# Nanobody design against a Streptomyces phosphopantetheine attachment site

Target, the phosphopantetheine attachment site from Streptomyces: MTAEIKSIVARVLEIPVDSVHDDLSPETSGVWTSLNHVRLIAAVEDAYSIKFQSNEIRSVRSVSALRRIVLMKTGGRRHESAE

Starting nanobody, numbered sequentially along the chain: QVQLQESGGGLVQAGGSLRLSCAASGGIDSIDIMAWFRQAPGKAREFAAGILLEGGTTDYEDSVKGRFTISRDNAKNTMYLQMNSLKPEDTAVYYCAAMEEEEEPRPHSPESYAYWGKGTQVTVSS

The predicted pose of the binder on its target:
Amino acid sequence: MTAEIKSIVARVLEIPVDSVHDDLSPETSGVWTSLNHVRLIAAVEDAYSIKFQSNEIRSVRSVSALRRIVLMKTGGRRHESAE
Amino acid sequence: QVQLQESGGGLVQAGGSLRLSCAASGGIDSIDIMAWFRQAPGKAREFAAGILLEGGTTDYEDSVKGRFTISRDNAKNTMYLQMNSLKPEDTAVYYCAAMEEEEEPRPHSPESYAYWGKGTQVTVSS
């Protein structure tokens, strides 16, 4: 799950995956704009088949926070890939 | 190091409500997730509801969704489970559990939880 989340963040923010750290946040990263925040939430919702509530969307202040919310909503199970 | 104490269990008629409390003490700064598990007679202990302490994200087992609400009072280090529209199949011992932060937690698995309360009995009569 950690690697999957970081790959999604890297794709949406258009940055190298190696630069996606747990403390990366919209307050410290110019590429994490309000538009990209919305895109990031949507990409994660699609990848894990989950829905964020408004308070959860506002609480995503880091990659770590994003990952923990996904863990709770999925029960910690990785999405099983085809095959 | 972490101690959990449940309260609020009891006997209630079907359709009624109960509120369980879990008071946490000790080295609670390391706790990431708290949950309620329940064990009906002759069954395995199963996840009922969980809460991520940072941000308050919740999750529920399907059979209690819409009827149970987990919440936390940060000032009191207390977690609650509001149980509404209770059914006889909700009869179980309810356990409070806590998990420290880890990279790949499994919030629905009892094995991921290091700290447990002694349990409180909830009995729902017809």

Every structure and binding outcome here is a computational prediction; none comes from an experiment.

## CDR2 and CDR3 along the target's helices

Is T57S+P105F predicted to improve on the starting nanobody, our first incumbent?

Result: Yes, an improvement, and it becomes the incumbent. In CDR2, T57 lay against target I69 and M72; serine keeps I69, leaves M72 and hydrogen-bonds to target E56. In CDR3, F105 retains proline's contact with target L71 and also reaches R68. Binder G55, E101 and E103 gain polar contacts with target N55, R68 and T2, respectively, while binder D59 slips off M72. Either change could be responsible.

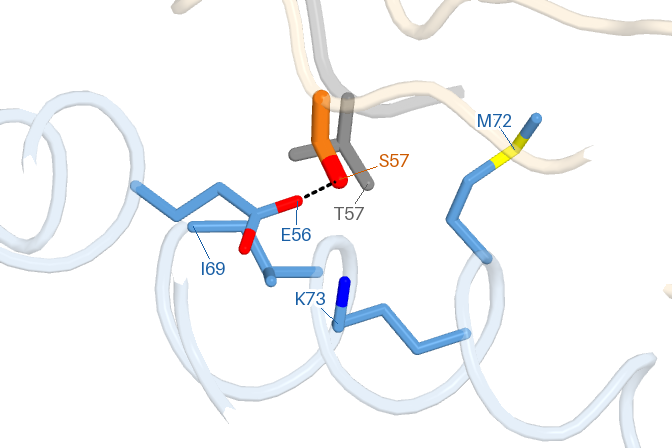
T57S near target E56, I69, M72 and K73, with the old side chain gray, the new one orange and target residues blue. Dashes in these pictures mark polar contacts in a single prediction; some don't hold up in repeat predictions, and the text doesn't count them.

If G55A+S57T were made, would predicted binding suffer?

Result: No, it would improve, and both changes are kept. A55 preserves glycine's backbone hydrogen bond to target N55 and adds contact with I69. The restored T57 still bonds to target E56 but trades I69 for M72 and K73. The added methyl groups may together cover this patch more fully.

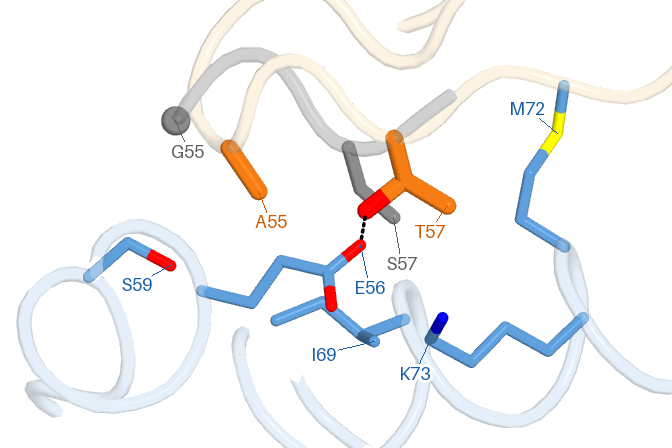
S57T and G55A beside target E56, S59, I69, M72 and K73.

Is predicted binding preserved with E101W+E102S?

Result: No, it is reduced, and the incumbent stays. Binder E101 had a hydrogen bond to target S64 and a salt bridge to R68; tryptophan simply rests against R68 and L71. S102 loses glutamate's faint contact with target R67 and R68. Binder E103 gains a salt bridge to R67, but E104 loses a hydrogen bond to target T2. The bulky ring may unsettle the loop, though its effect is not isolated.

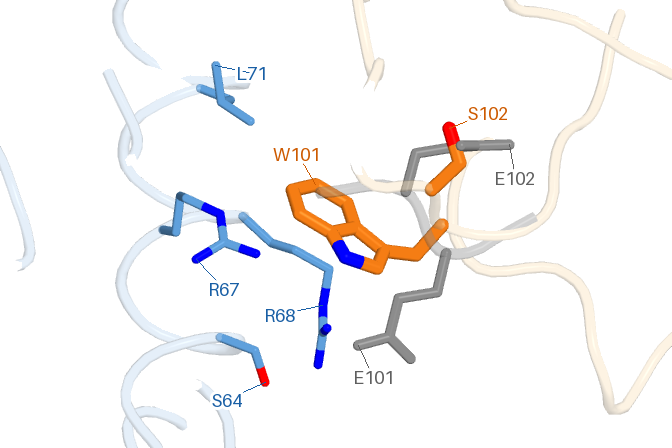
E101W and E102S with target S64, R67, R68 and L71.

In what direction, if any, would R106N+P107V+H108R+S112D move predicted binding?

Result: Upward, and all four changes carry forward. V107 keeps proline's contact with target M72 but leaves G75, and binder F105 now reaches M72 too. Binder position 106 only grazes the target before and after, while 108 and 112 make no lasting contact. Binder E54 loses a salt bridge to target R68. Better hydrophobic cover of M72 may help, but no single change can be credited.

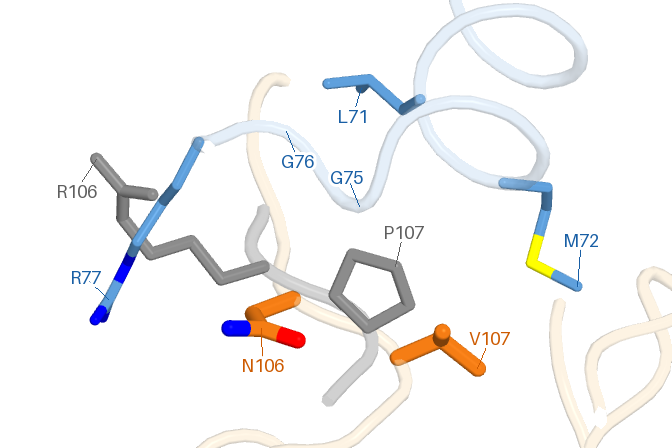
P107V and R106N near target L71, M72, G75, G76 and R77.

I am considering ordering T57I+E103H. Is it predicted to bind better or worse than the incumbent?

Result: Far worse, so it is dropped. Isoleucine at 57 touches target E56, I69 and M72 but lacks the hydroxyl that bonded to E56. H103 keeps the backbone bond to target R67 and adds contact there, yet gives up glutamate's hydrogen bond to T2. Either lost bond could matter.

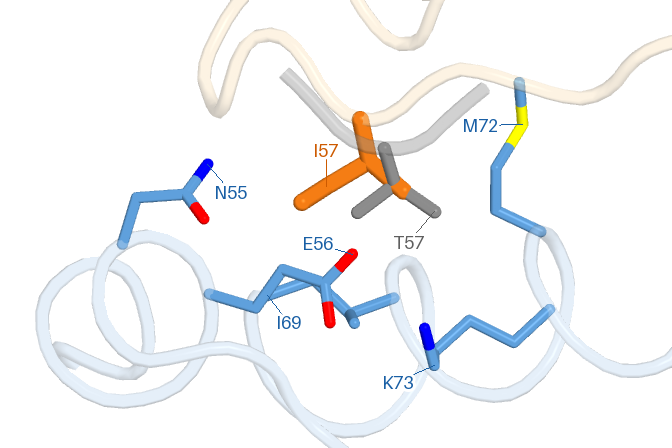
T57I among target N55, E56, I69, M72 and K73.

## The surface around target M72

Suppose I51N+L52F+A55I were introduced. What would happen to predicted binding?

Result: It would weaken sharply, and the incumbent stands. Binder L52 had nestled against target R68, I69 and M72, with A55 beside I69 and I51 just brushing M72. The variant has no reliable pose, so new contacts cannot be read. Larger side chains may crowd the patch, or asparagine may disturb CDR2.

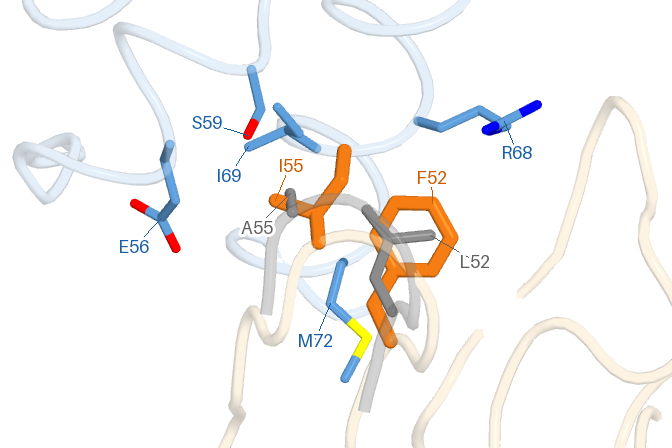
A55I and L52F with target E56, S59, R68, I69 and M72.

Is I33W predicted to improve on the incumbent?

Result: No, it is a large step backward and is discarded. I33, in CDR1, sits against target M72; with tryptophan, the model cannot place the binder confidently. This change stands alone, and the likely explanation is too little room for the ring.

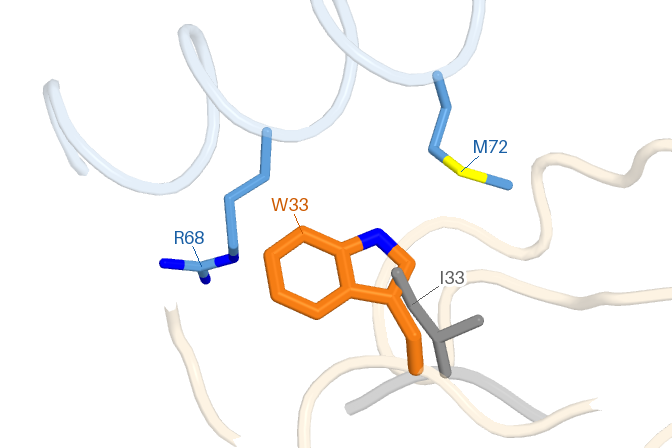
I33W near target R68 and M72.

If I51N+L52I were made, would predicted binding suffer?

Result: Yes, severely, with no trustworthy pose, and the incumbent remains. Isoleucine branches nearer the backbone than leucine and may fit target R68, I69 and M72 poorly. However, both designs that alter binder L52 also contain I51N, so losing that hydrophobic neighbor could explain both outcomes.

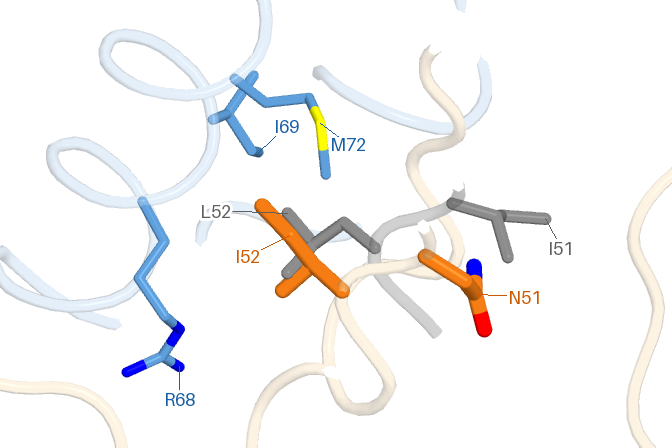
L52I and I51N beside target R68, I69 and M72.

Is predicted binding preserved with D59Y+E104Q?

Result: No, it is greatly reduced, and neither change is kept. Binder D59 had skimmed target M72, while E104 hydrogen-bonded to the side chain and backbone of target T2. Tyrosine adds bulk and glutamine removes a charge, but without a dependable pose the cause stays open.

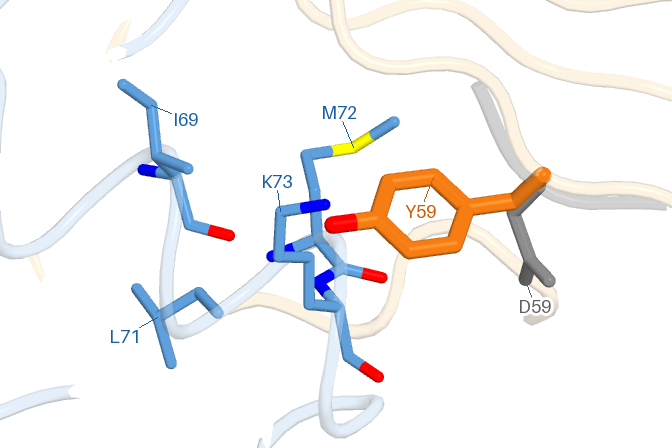
D59Y, laid onto the earlier design's pose, with target I69, L71, M72 and K73.

In what direction, if any, would T57N+E104W move predicted binding?

Result: Steeply downward, so the incumbent holds. The changes remove the binder groups that bonded to target E56 and T2, and no convincing pose emerges. Asparagine may not reproduce threonine's short reach, or tryptophan may be too large.

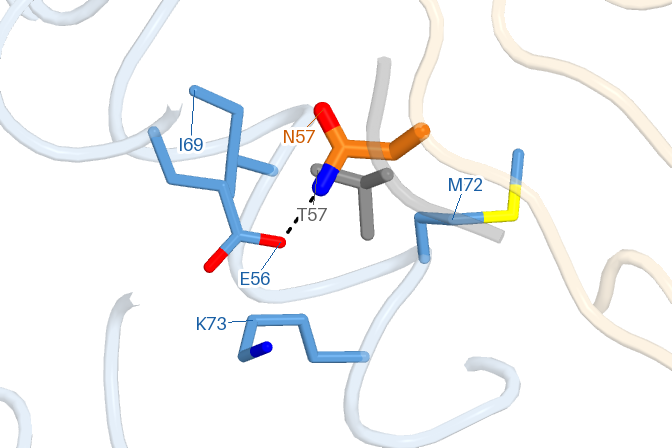
T57N among target E56, I69, M72 and K73.

## CDR1 and the neighboring loops

Would I33V be expected to bind better or worse than the incumbent?

Result: Better, and it becomes the incumbent. Valine touches target M72 just as isoleucine did, so the contacts alone do not explain the gain. Taken with I33W, it suggests a tight space that suits a small hydrophobic side chain.

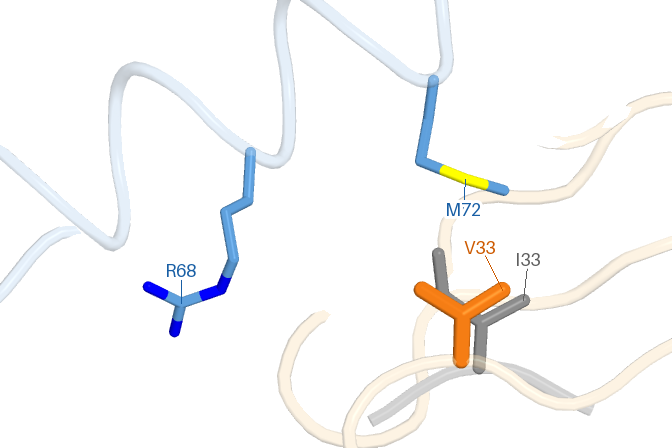
I33V near target R68 and M72.

Suppose I31L+A114G were introduced. What would happen to predicted binding?

Result: Probably very little, and the incumbent is retained. Neither binder position has a persistent target contact before or after, which fits the indifference.

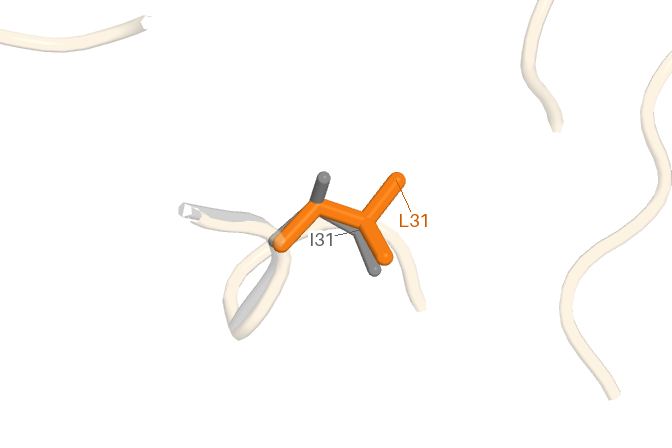
I31L, with no target residue close enough to be drawn.

Is T57H predicted to be an improvement on the incumbent?

Result: No, it is a major setback and is rejected. Binder T57 bonded to target E56 and lay against M72 and K73; histidine yields no credible pose. This lone change, together with the paired isoleucine and asparagine designs, suggests that the site prefers a compact side chain with a hydroxyl.

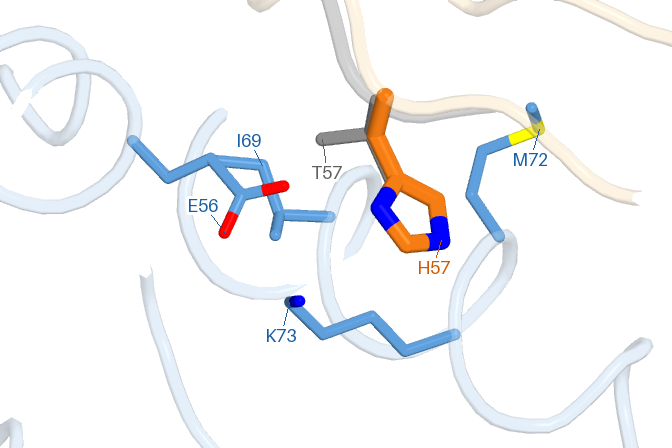
T57H among target E56, I69, M72 and K73.

## CDR3 and the edges of the site

If E101P+E102Q were made, would predicted binding suffer?

Result: No, it would hold steady, and the incumbent stays. P101 gives up the hydrogen bond to target S64 and the salt bridge to R68, and Q102 has no stable contact. Those bonds appear dispensable, perhaps because exposed charges interact nearly as well with water. Their loss alone therefore seems unlikely to explain E101W+E102S.

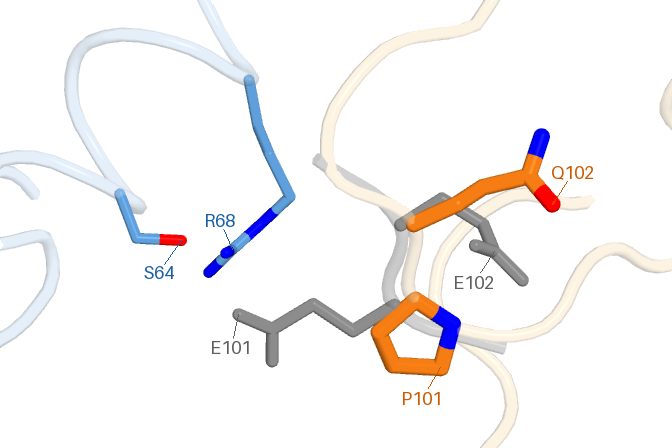
E101P and E102Q near target S64 and R68.

Is predicted binding preserved with I28T+E102Q+E104L?

Result: Preserved and improved, and all three changes are adopted. Binder E104 touched target M1 and hydrogen-bonded to T2; leucine instead settles against L71, a natural hydrophobic partner. Binder position 28 stays out of contact, 102 still grazes target R67 and R68, and E103 loses some packing against T2. E104L is the plausible contributor, though it is not tested alone.

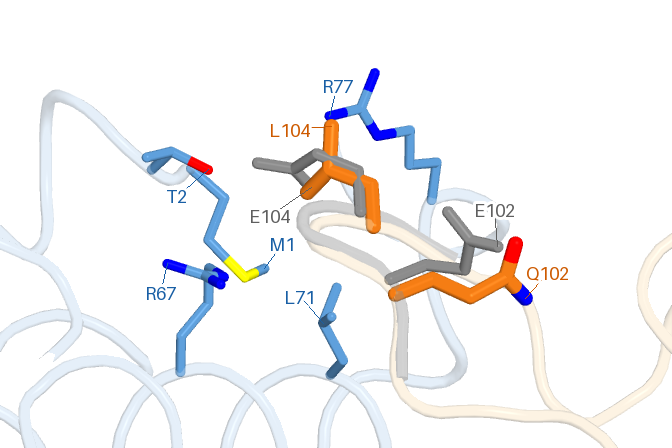
E104L and E102Q with target M1, T2, R67, L71 and R77.

In what direction, if any, would D59N+E101P move predicted binding?

Result: Upward, and both changes are kept. Binder D59 scarcely met target M72, whereas N59 hydrogen-bonds to the backbone of M72 and G75. An amide can donate to backbone carbonyls, which a charged aspartate cannot. P101 again surrenders the bonds to target S64 and R68. Meanwhile binder L104 reaches target M1, V107 regains G75, and R108 bonds to G75's backbone. The earlier neutral design containing E101P points toward D59N, without isolating it.

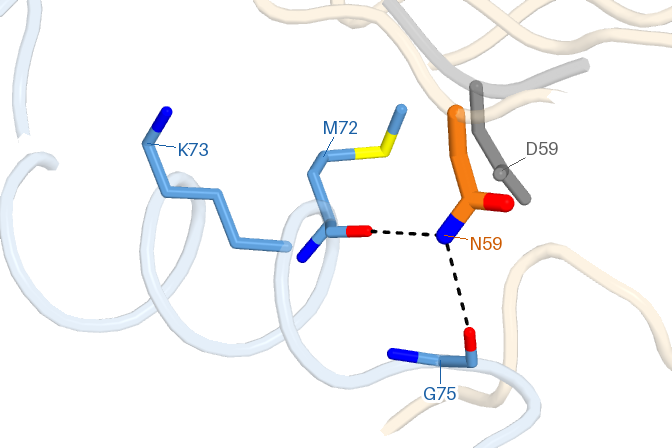
D59N beside target M72, K73 and G75.

## What the target wants

This last incumbent is the best design overall, with a confidently modelled interface and far better predicted binding than the start.

Final sequence: QVQLQESGGGLVQAGGSLRLSCAASGGTDSIDVMAWFRQAPGKAREFAAGILLEAGTTNYEDSVKGRFTISRDNAKNTMYLQMNSLKPEDTAVYYCAAMEPQELFNVRSPEDYAYWGKGTQVTVSS

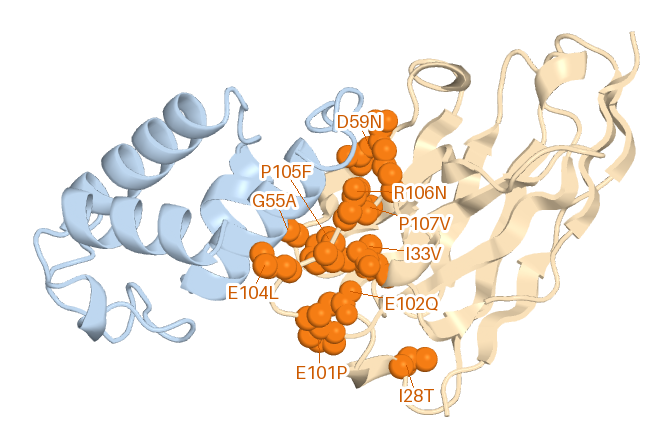
The final complex, with the target pale blue, the binder pale orange and side chains that differ from the start as orange spheres.

The predictions favor close hydrophobic cover of target I69, L71 and M72. Binder V33, L52, F105 and V107 gather around M72, A55 and L52 meet I69, and L104 and F105 cover L71. Position 33 does best small, while 104 accommodates a medium-sized nonpolar side chain and 105 an aromatic one.

Around that core, they favor well-placed polar groups: a small hydroxyl side chain at binder 57 for target E56, an amide at 59 for the M72 and G75 backbone, and R108 beside G75. Binder D32 keeps its salt bridge to target R68, although it was never varied, and E103 bonds to T2. The glutamates at binder 101, 102 and 104 appear replaceable.

The clearest changes to avoid are tryptophan at binder 33 and histidine at 57. The predictions also discourage disturbing I51 and L52, placing isoleucine or asparagine at 57, and adding bulk at 55, 59, 101 or 104, as well as E103H and E104Q, but those warnings all come from combined changes.